Sequence edits in a minibinder against an HxlR-family transcriptional regulator

The target was a transcriptional regulator of the HxlR family, with the sequence: MNDCSEKCGGRYSYGLAATLSIIAGKWKPLILYFLLDGPKRYGELKRNVHGVSAKVLIQQLKELEADRVLARTDYKEVPPRVDYALTPLGRSLADKIVPLCTWGTENMAEMVNTLAERDRSL

The starting design was a 70-residue minibinder: DEYSEEEIDAAVAIYLEEYGGLSVEEAIEKYGKTPEARRALRAIEESDDDEVFERALRIVSEEIEAERAQ

Co-folded model of the target and the binder:
């Protein structure tokens, strides 16, 4: 069991692949990042994750809950009141997303130019 | 708009709790008792329009709650 993780040093790539299976896509890292400042309702997430459709957001929440990086808090009211919040695992992951945001901000101008050049070569 | 933000939040919560693990076919078998409910379940699957999608969720959440009350 431990042989696989220790023998090849490549278990960094194994760990990265596992991480990407949880956060891959445009929306999941953004959702996790927004939840760092506390629990949110669906409508709050929908307004603040700019550009996401309702259908996509709900599917992302379902998947993130299934991966145990966020959880719903049911306040047991009628009608139901539910917040979405990071689990301890989800917070540890979201804390690692913060440096990516910093890197993106610092390199934003170059990334915009690169994307524009890519579209022209098509 | 026909539904408040709180009503939509509640509909999403009900949907994720009850429907979140079902195929569309399974959901229709379980919650598709009326033509309106069946249309709403298909709209959840097929729609790209937020207003249509959220309205469909509200309709389905009402069917789920009606089933629970029985």
């Amino acid at each position: 069991m431990n042989d696989c993780s220790e023998k090849c040093g490549g278990r960094y790539s194994y760990g990265l692949a596992a991480t990407l299976s949880i956060i891959a896509g445009k929306w999941k890292p953004l959702i996790l990042y927004f939840l760092l400042d506390g629990p949110k309702r669906y409508g709050e997430l929908k307004r603040n994750v700019h550009g996401v459709s309702a259908k996509v957001l709900i599917q992302q929440l379902k998947e993130l809950e299934a991966d145990r990086v966020l959880a719903r808090t049911d306040y047991k009211e009628v009608p139901p009141r539910v917040d979405y919040a990071l689990t301890p695992l989800g917070r540890s992951l979201a804390d690692k997303i913060v440096p990516l945001c910093t890197w993106g901000t610092e390199n934003m101008a170059e990334m915009v130019n690169t994307l524009a050049e890519r579209d022209r070569s098509l | 708009d026909e539904y408040s933000e709180e009503e939509i939040d509640a509909a999403v919560a009900i949907y994720l709790e009850e429907y979140g693990g079902l195929s569309v076919e399974e959901a229709i078998e379980k919650y598709g008792k009326t033509p309106e409910a069946r249309r709403a379940l298909r709209a959840i699957e097929e729609s790209d329009d937020d207003e249509v999608f959220e309205r469909a969720l509200r309709i389905v959440s009402e069917e789920i709650e009606a089933e629970r009350a029985q």

Every structure and binding outcome described here was predicted by computation, and none was measured.

The first design introduced L16Y, and its predicted affinity was far lower than that of its parent, the starting sequence. L16, in the binder's first helix, had rested against target I58, K62 and Y84, whereas the variant could not be placed reliably. Tyrosine may have been too bulky for that space.

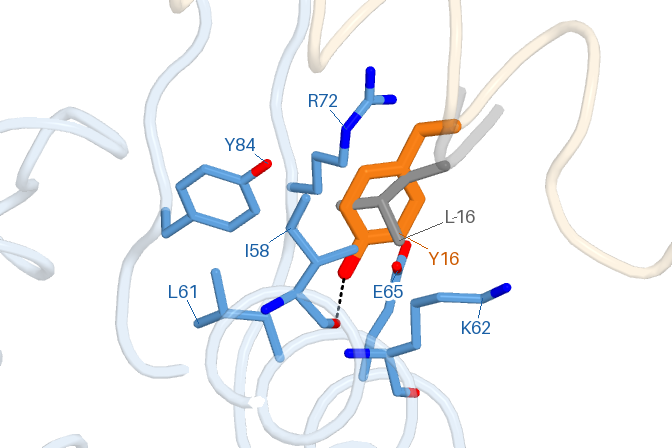
Binder edit L16Y, with the old side chain in gray, the new one in orange and target residues, including I58, K62 and Y84, in blue. The close-ups each come from a single predicted structure, whose polar contacts are dashed; a bond that most other predictions lack is treated as absent in the text.

With I8W+D9H+A10Y, the modelled interface deteriorated sharply. In the parent, I8 had touched target Y42, A10 had touched target P80, and D9 had lain against target R41 while hydrogen bonding to the G43 backbone. No dependable binding mode remained. Larger rings may have crowded this helix face, although no single edit could be blamed.

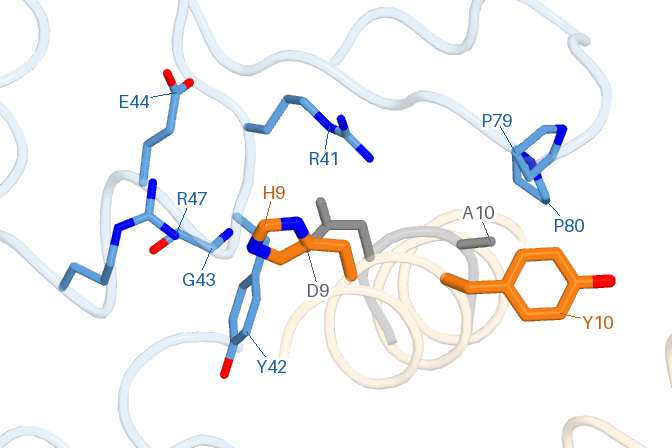
Binder edits D9H+A10Y near target R41, G43 and P80.

E5Y+D9H+E54F was less likely to bind, by the model. The parent's E5 had formed a salt bridge with target R47, while D9 and E54 had hydrogen bonded to target G43 and Y42, respectively. Removing these carboxylates plausibly cost polar interactions, but the variant's position was too uncertain to tell.

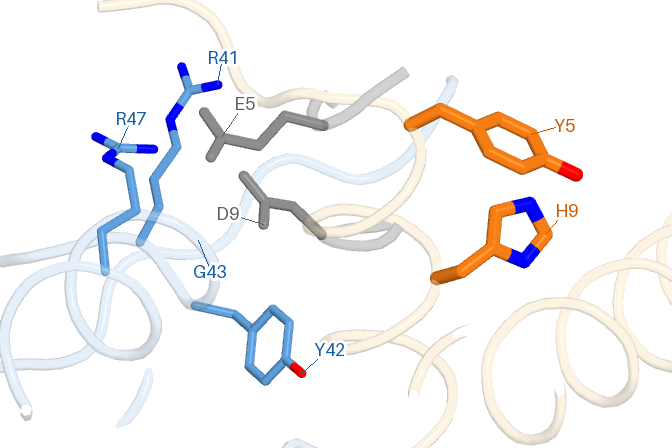
Binder edits E5Y+D9H, overlaid on the parent's pose, near target R41, G43 and R47.

V12I was also expected to be a weaker binder. Valine and isoleucine both sat against target Y42 and I58, so the contacts did not explain the difference; perhaps the site had little room for another carbon.

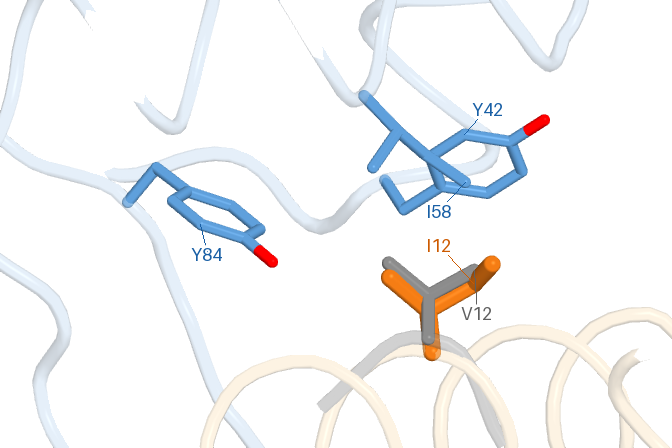
Binder edit V12I beside target Y42, I58 and Y84.

D50H made the modelled interaction much weaker. From the binder's fourth helix, D50 had paired with target K46, touched S53 and A54, and hydrogen bonded to the A54 backbone. The variant found no convincing placement, probably because histidine lacks the negative charge that suits both a lysine and a backbone amide.

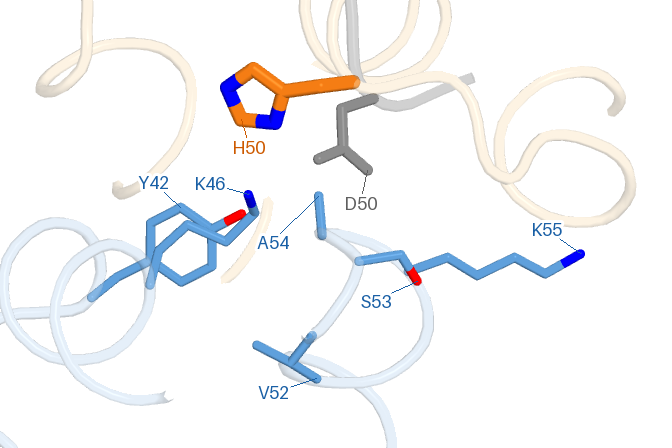
Binder edit D50H, overlaid on the parent's pose, near target K46, S53 and A54.

A13G raised predicted affinity, and this design became the parent. Alanine had touched target V82; glycine instead made a backbone hydrogen bond to target R72. Binder L16 also gained contact with target R72, and binder E54 with Y42, while binder E5 lost contact with target G43. Removing the methyl group may have let the first helix settle closer, outweighing glycine's usual cost to helix stability.

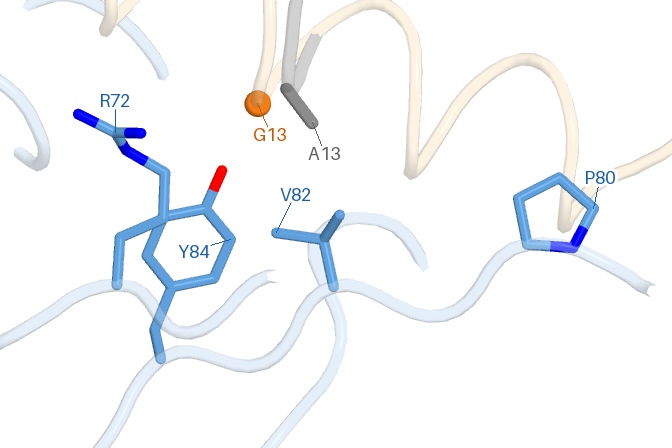
Binder edit A13G beside target R72, V82 and Y84.

Against this new parent, A10R+Y15M+E17N was far less likely to bind, by the model. Binder A10 had met target P80, Y15 had leaned on target I58, and E17 had formed a salt bridge with target R72. The variant had no trustworthy pose. Adding positive charge and removing negative charge could be unfavorable near this basic surface, though the edits were not separated.

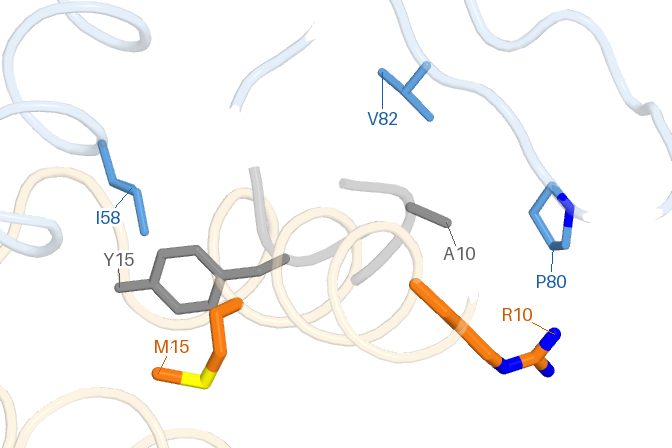
Binder edits A10R+Y15M with target I58, P80 and V82.

The modelled interface deteriorated greatly with L16Y+A27T. Binder L16 had been nestled among target I58, K62, R72 and Y84, whereas A27, in the binder's second helix, had no persistent partner. The binding mode became uncertain, and the earlier result for L16Y alone made tyrosine the likelier cause.

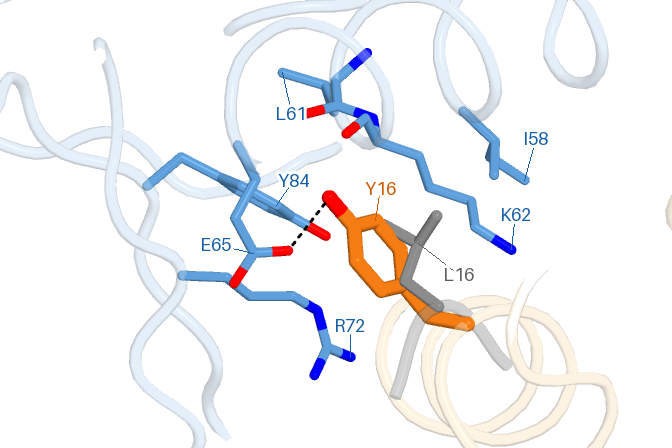
Binder edit L16Y among target I58, K62, R72 and Y84.

Y15F+I44Q gave a much lower predicted affinity. Binder F15 still touched target I58. In the third helix, I44 had only grazed target K55, whereas Q44 lay against it and made a backbone hydrogen bond. However, binder E45 lost its own backbone bond to that lysine, and E54 lost its packing against target Y42. The new contacts may have displaced more useful ones, but the missing tyrosine hydroxyl could also have mattered.

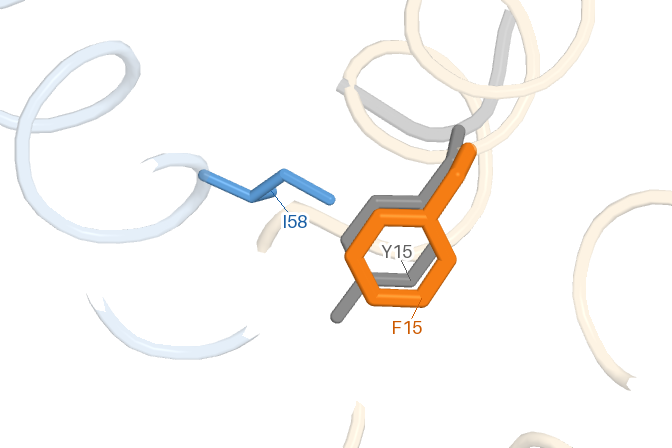
Binder edit Y15F beside target I58.

D9I was expected to be a far weaker binder. Aspartate had contacted target R41 and hydrogen bonded to the G43 backbone, and without it the binder could not be positioned with confidence. Isoleucine's nonpolar side chain cannot accept that bond, which probably contributed.

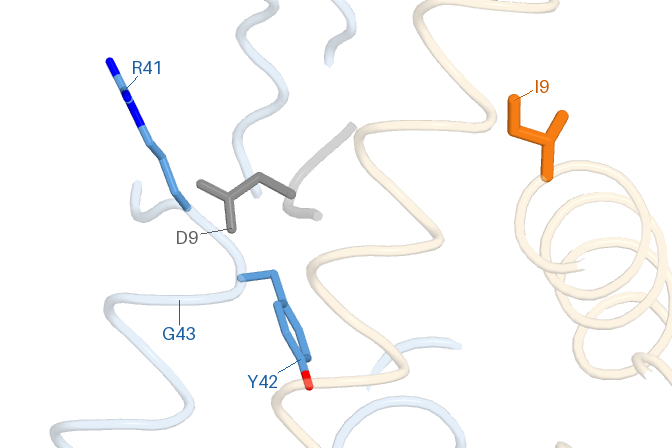
Binder edit D9I, overlaid on the parent's pose, near target R41, Y42 and G43.

With E17Y, the modelled interaction became much weaker. The edit removed the carboxylate that had paired with target R72, and no well-defined complex emerged. An aromatic ring apparently could not stand in for the charge.

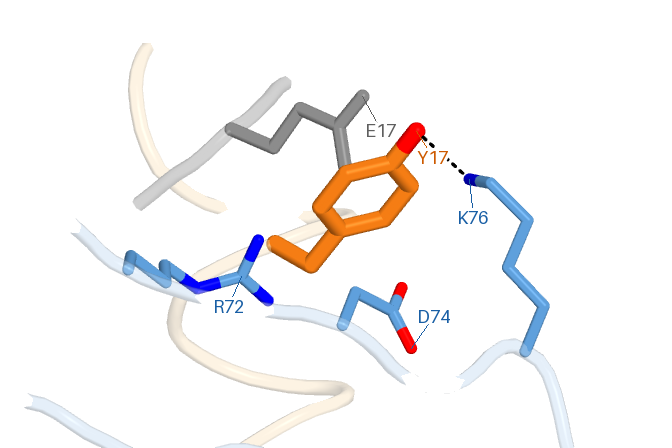
Binder edit E17Y near target R72, D74 and K76.

E17P likewise lowered predicted affinity steeply. Target R72 again lost its acidic partner, and the binder's placement was unresolved. Proline may additionally have distorted the helix, but loss of charge was the explanation common to both replacements.

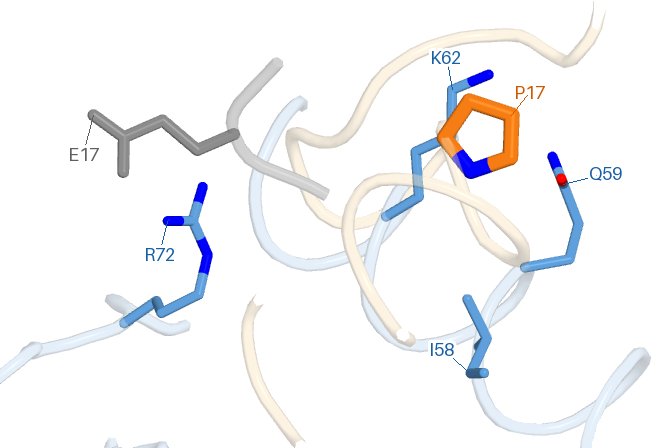
Binder edit E17P, overlaid on the parent's pose, with target I58, K62 and R72.

By the model, D9S+L16K+E46D was much less likely to bind. Binder E46 had only brushed target K55, but D9 had bonded to target G43, and L16 had filled the space beside target K62 and R72. No reliable pose was found. Removing the aspartate and placing a lysine among positive charges were both plausible causes.

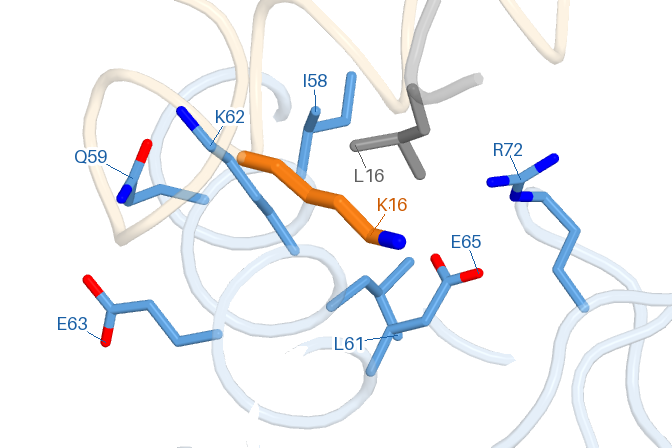
Binder edit L16K, overlaid on the parent's pose, near target I58, K62 and R72.

E45A improved the modelled interface and was carried forward with A13G. Alanine kept the hydrogen bond to target K55, which came from the backbone and so needed no glutamate. The backbones of binder I44 and S47 now bonded to the same lysine, suggesting that the smaller side chain helped the end of the third helix gather around its amino group.

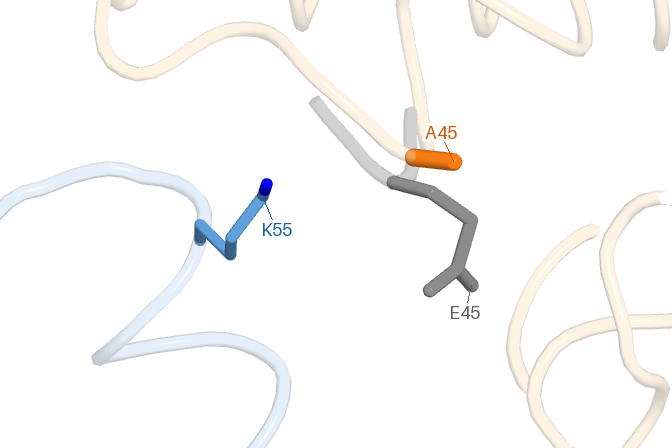
Binder edit E45A beside target K55.

Predicted affinity fell far below the new parent's with D9N. In that parent, D9 formed a salt bridge with target R41 as well as its bond to the G43 backbone. Asparagine still touched R41 but lost the salt bridge and bonded to the target's Y42 backbone instead. Binder I44, D50 and E54 also lost contacts. Since the two side chains are similar in size, the charge appeared important.

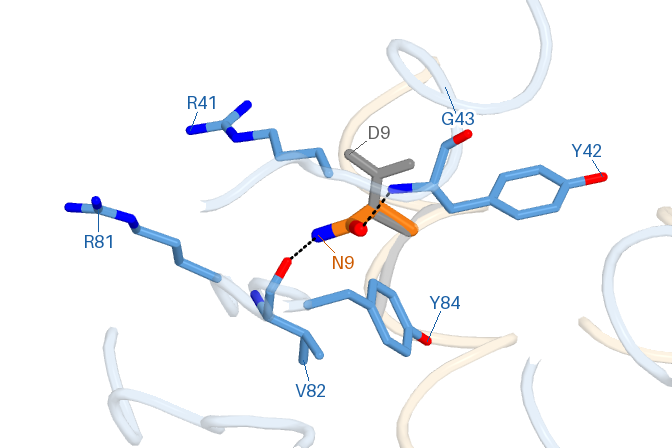
Binder edit D9N near target R41, Y42 and G43.

Y19T+F53V+E54Y was expected to be a stronger binder and became the parent. Binder Y54 preserved glutamate's hydrogen bond to target Y42 and its packing against Y42 and A54. Binder V53 touched only target A54, where phenylalanine had also reached K55 and I58, and position 19, previously without a steady partner, now grazed target K62. Binder D48 gained a salt bridge with target K55, and the backbone bond to target K62 moved from binder G20 to L22. Meanwhile, binder E6 lost a salt bridge with target R41, and L16 withdrew from target I58. The binder seemed to have shifted, and the gain could not be assigned to one edit.

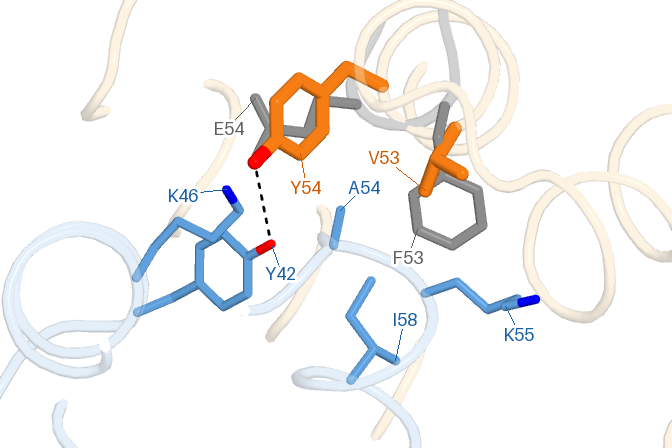
Binder edits F53V+E54Y with target Y42, A54, K55 and I58.

The modelled interaction grew stronger with I14L+R58M, and both edits were retained. Neither position made lasting contact with the target before or after, so the contacts left the gain unexplained. An effect on the binder's own helices was possible.

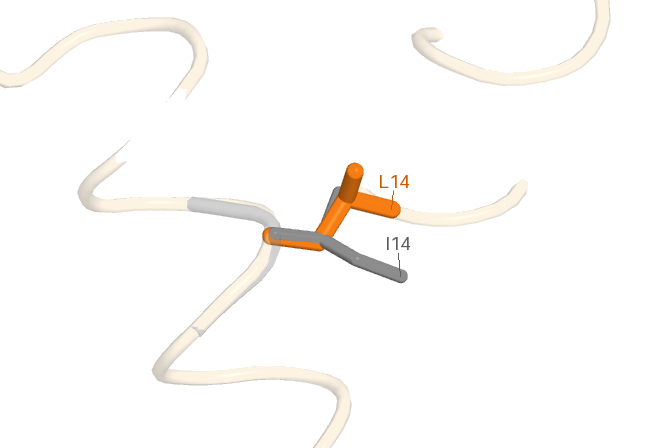
Binder edit I14L, with no target residue close enough to be drawn.

I44D caused the modelled interface to deteriorate severely and was not kept. Isoleucine had scarcely reached target K55, whereas D44 bonded to it through the backbone, without forming a salt bridge. Binder L22 lost its bond to target K62. As in the design containing I44Q, a polar replacement may have disturbed hydrophobic packing within the binder.

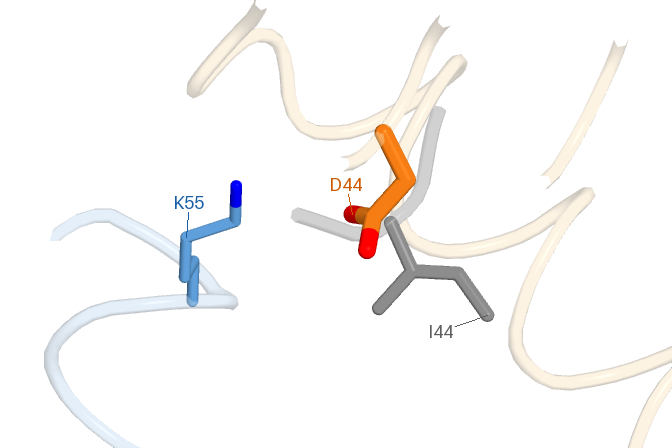
Binder edit I44D beside target K55, with the parent overlaid on the variant's pose.

The best design overall thus carried A13G+I14L+Y19T+E45A+F53V+E54Y+R58M. Its interface was modelled with confidence, and its predicted affinity was far higher than that of the starting design. Its sequence was: DEYSEEEIDAAVGLYLEETGGLSVEEAIEKYGKTPEARRALRAIAESDDDEVVYRALMIVSEEIEAERAQ

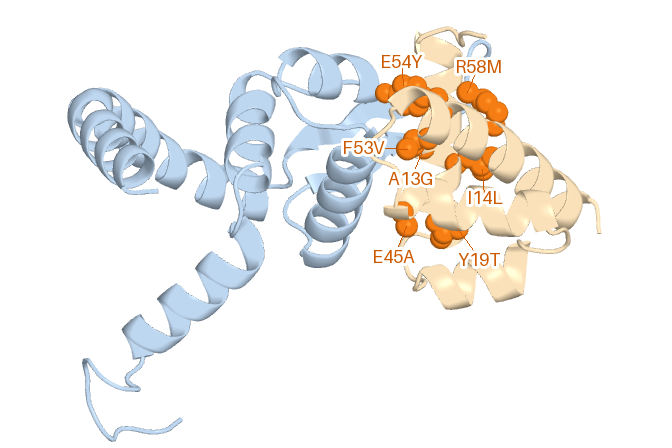
The final complex, with the target in pale blue, the binder in pale orange and side chains that differ from the start as orange spheres.

Taken together, the predictions favored a binder that met this target's basic residues with well-placed acids and its nonpolar patches with closely fitting side chains. Aspartates at binder positions 9 and 50 bonded to the target backbone at G43 and A54, while binder E5, D48 and D50 paired with target R47, K55 and K46, respectively. Glutamate was also preferred at position 17, although its salt bridge was absent from the final model. Binder I8, V12 and Y15 covered the target's Y42 and I58, and L16 fitted against target K62, R72 and Y84. At position 54, tyrosine supplied both packing and a hydrogen bond to target Y42.

The predictions also favored small residues at binder positions 13 and 45, which appeared to help the backbone approach target R72 and K55. They disfavored extra bulk at positions 12 and 16, loss of negative charge at 9, 17 or 50, and polar replacements for I44, even when these added a hydrogen bond to the target.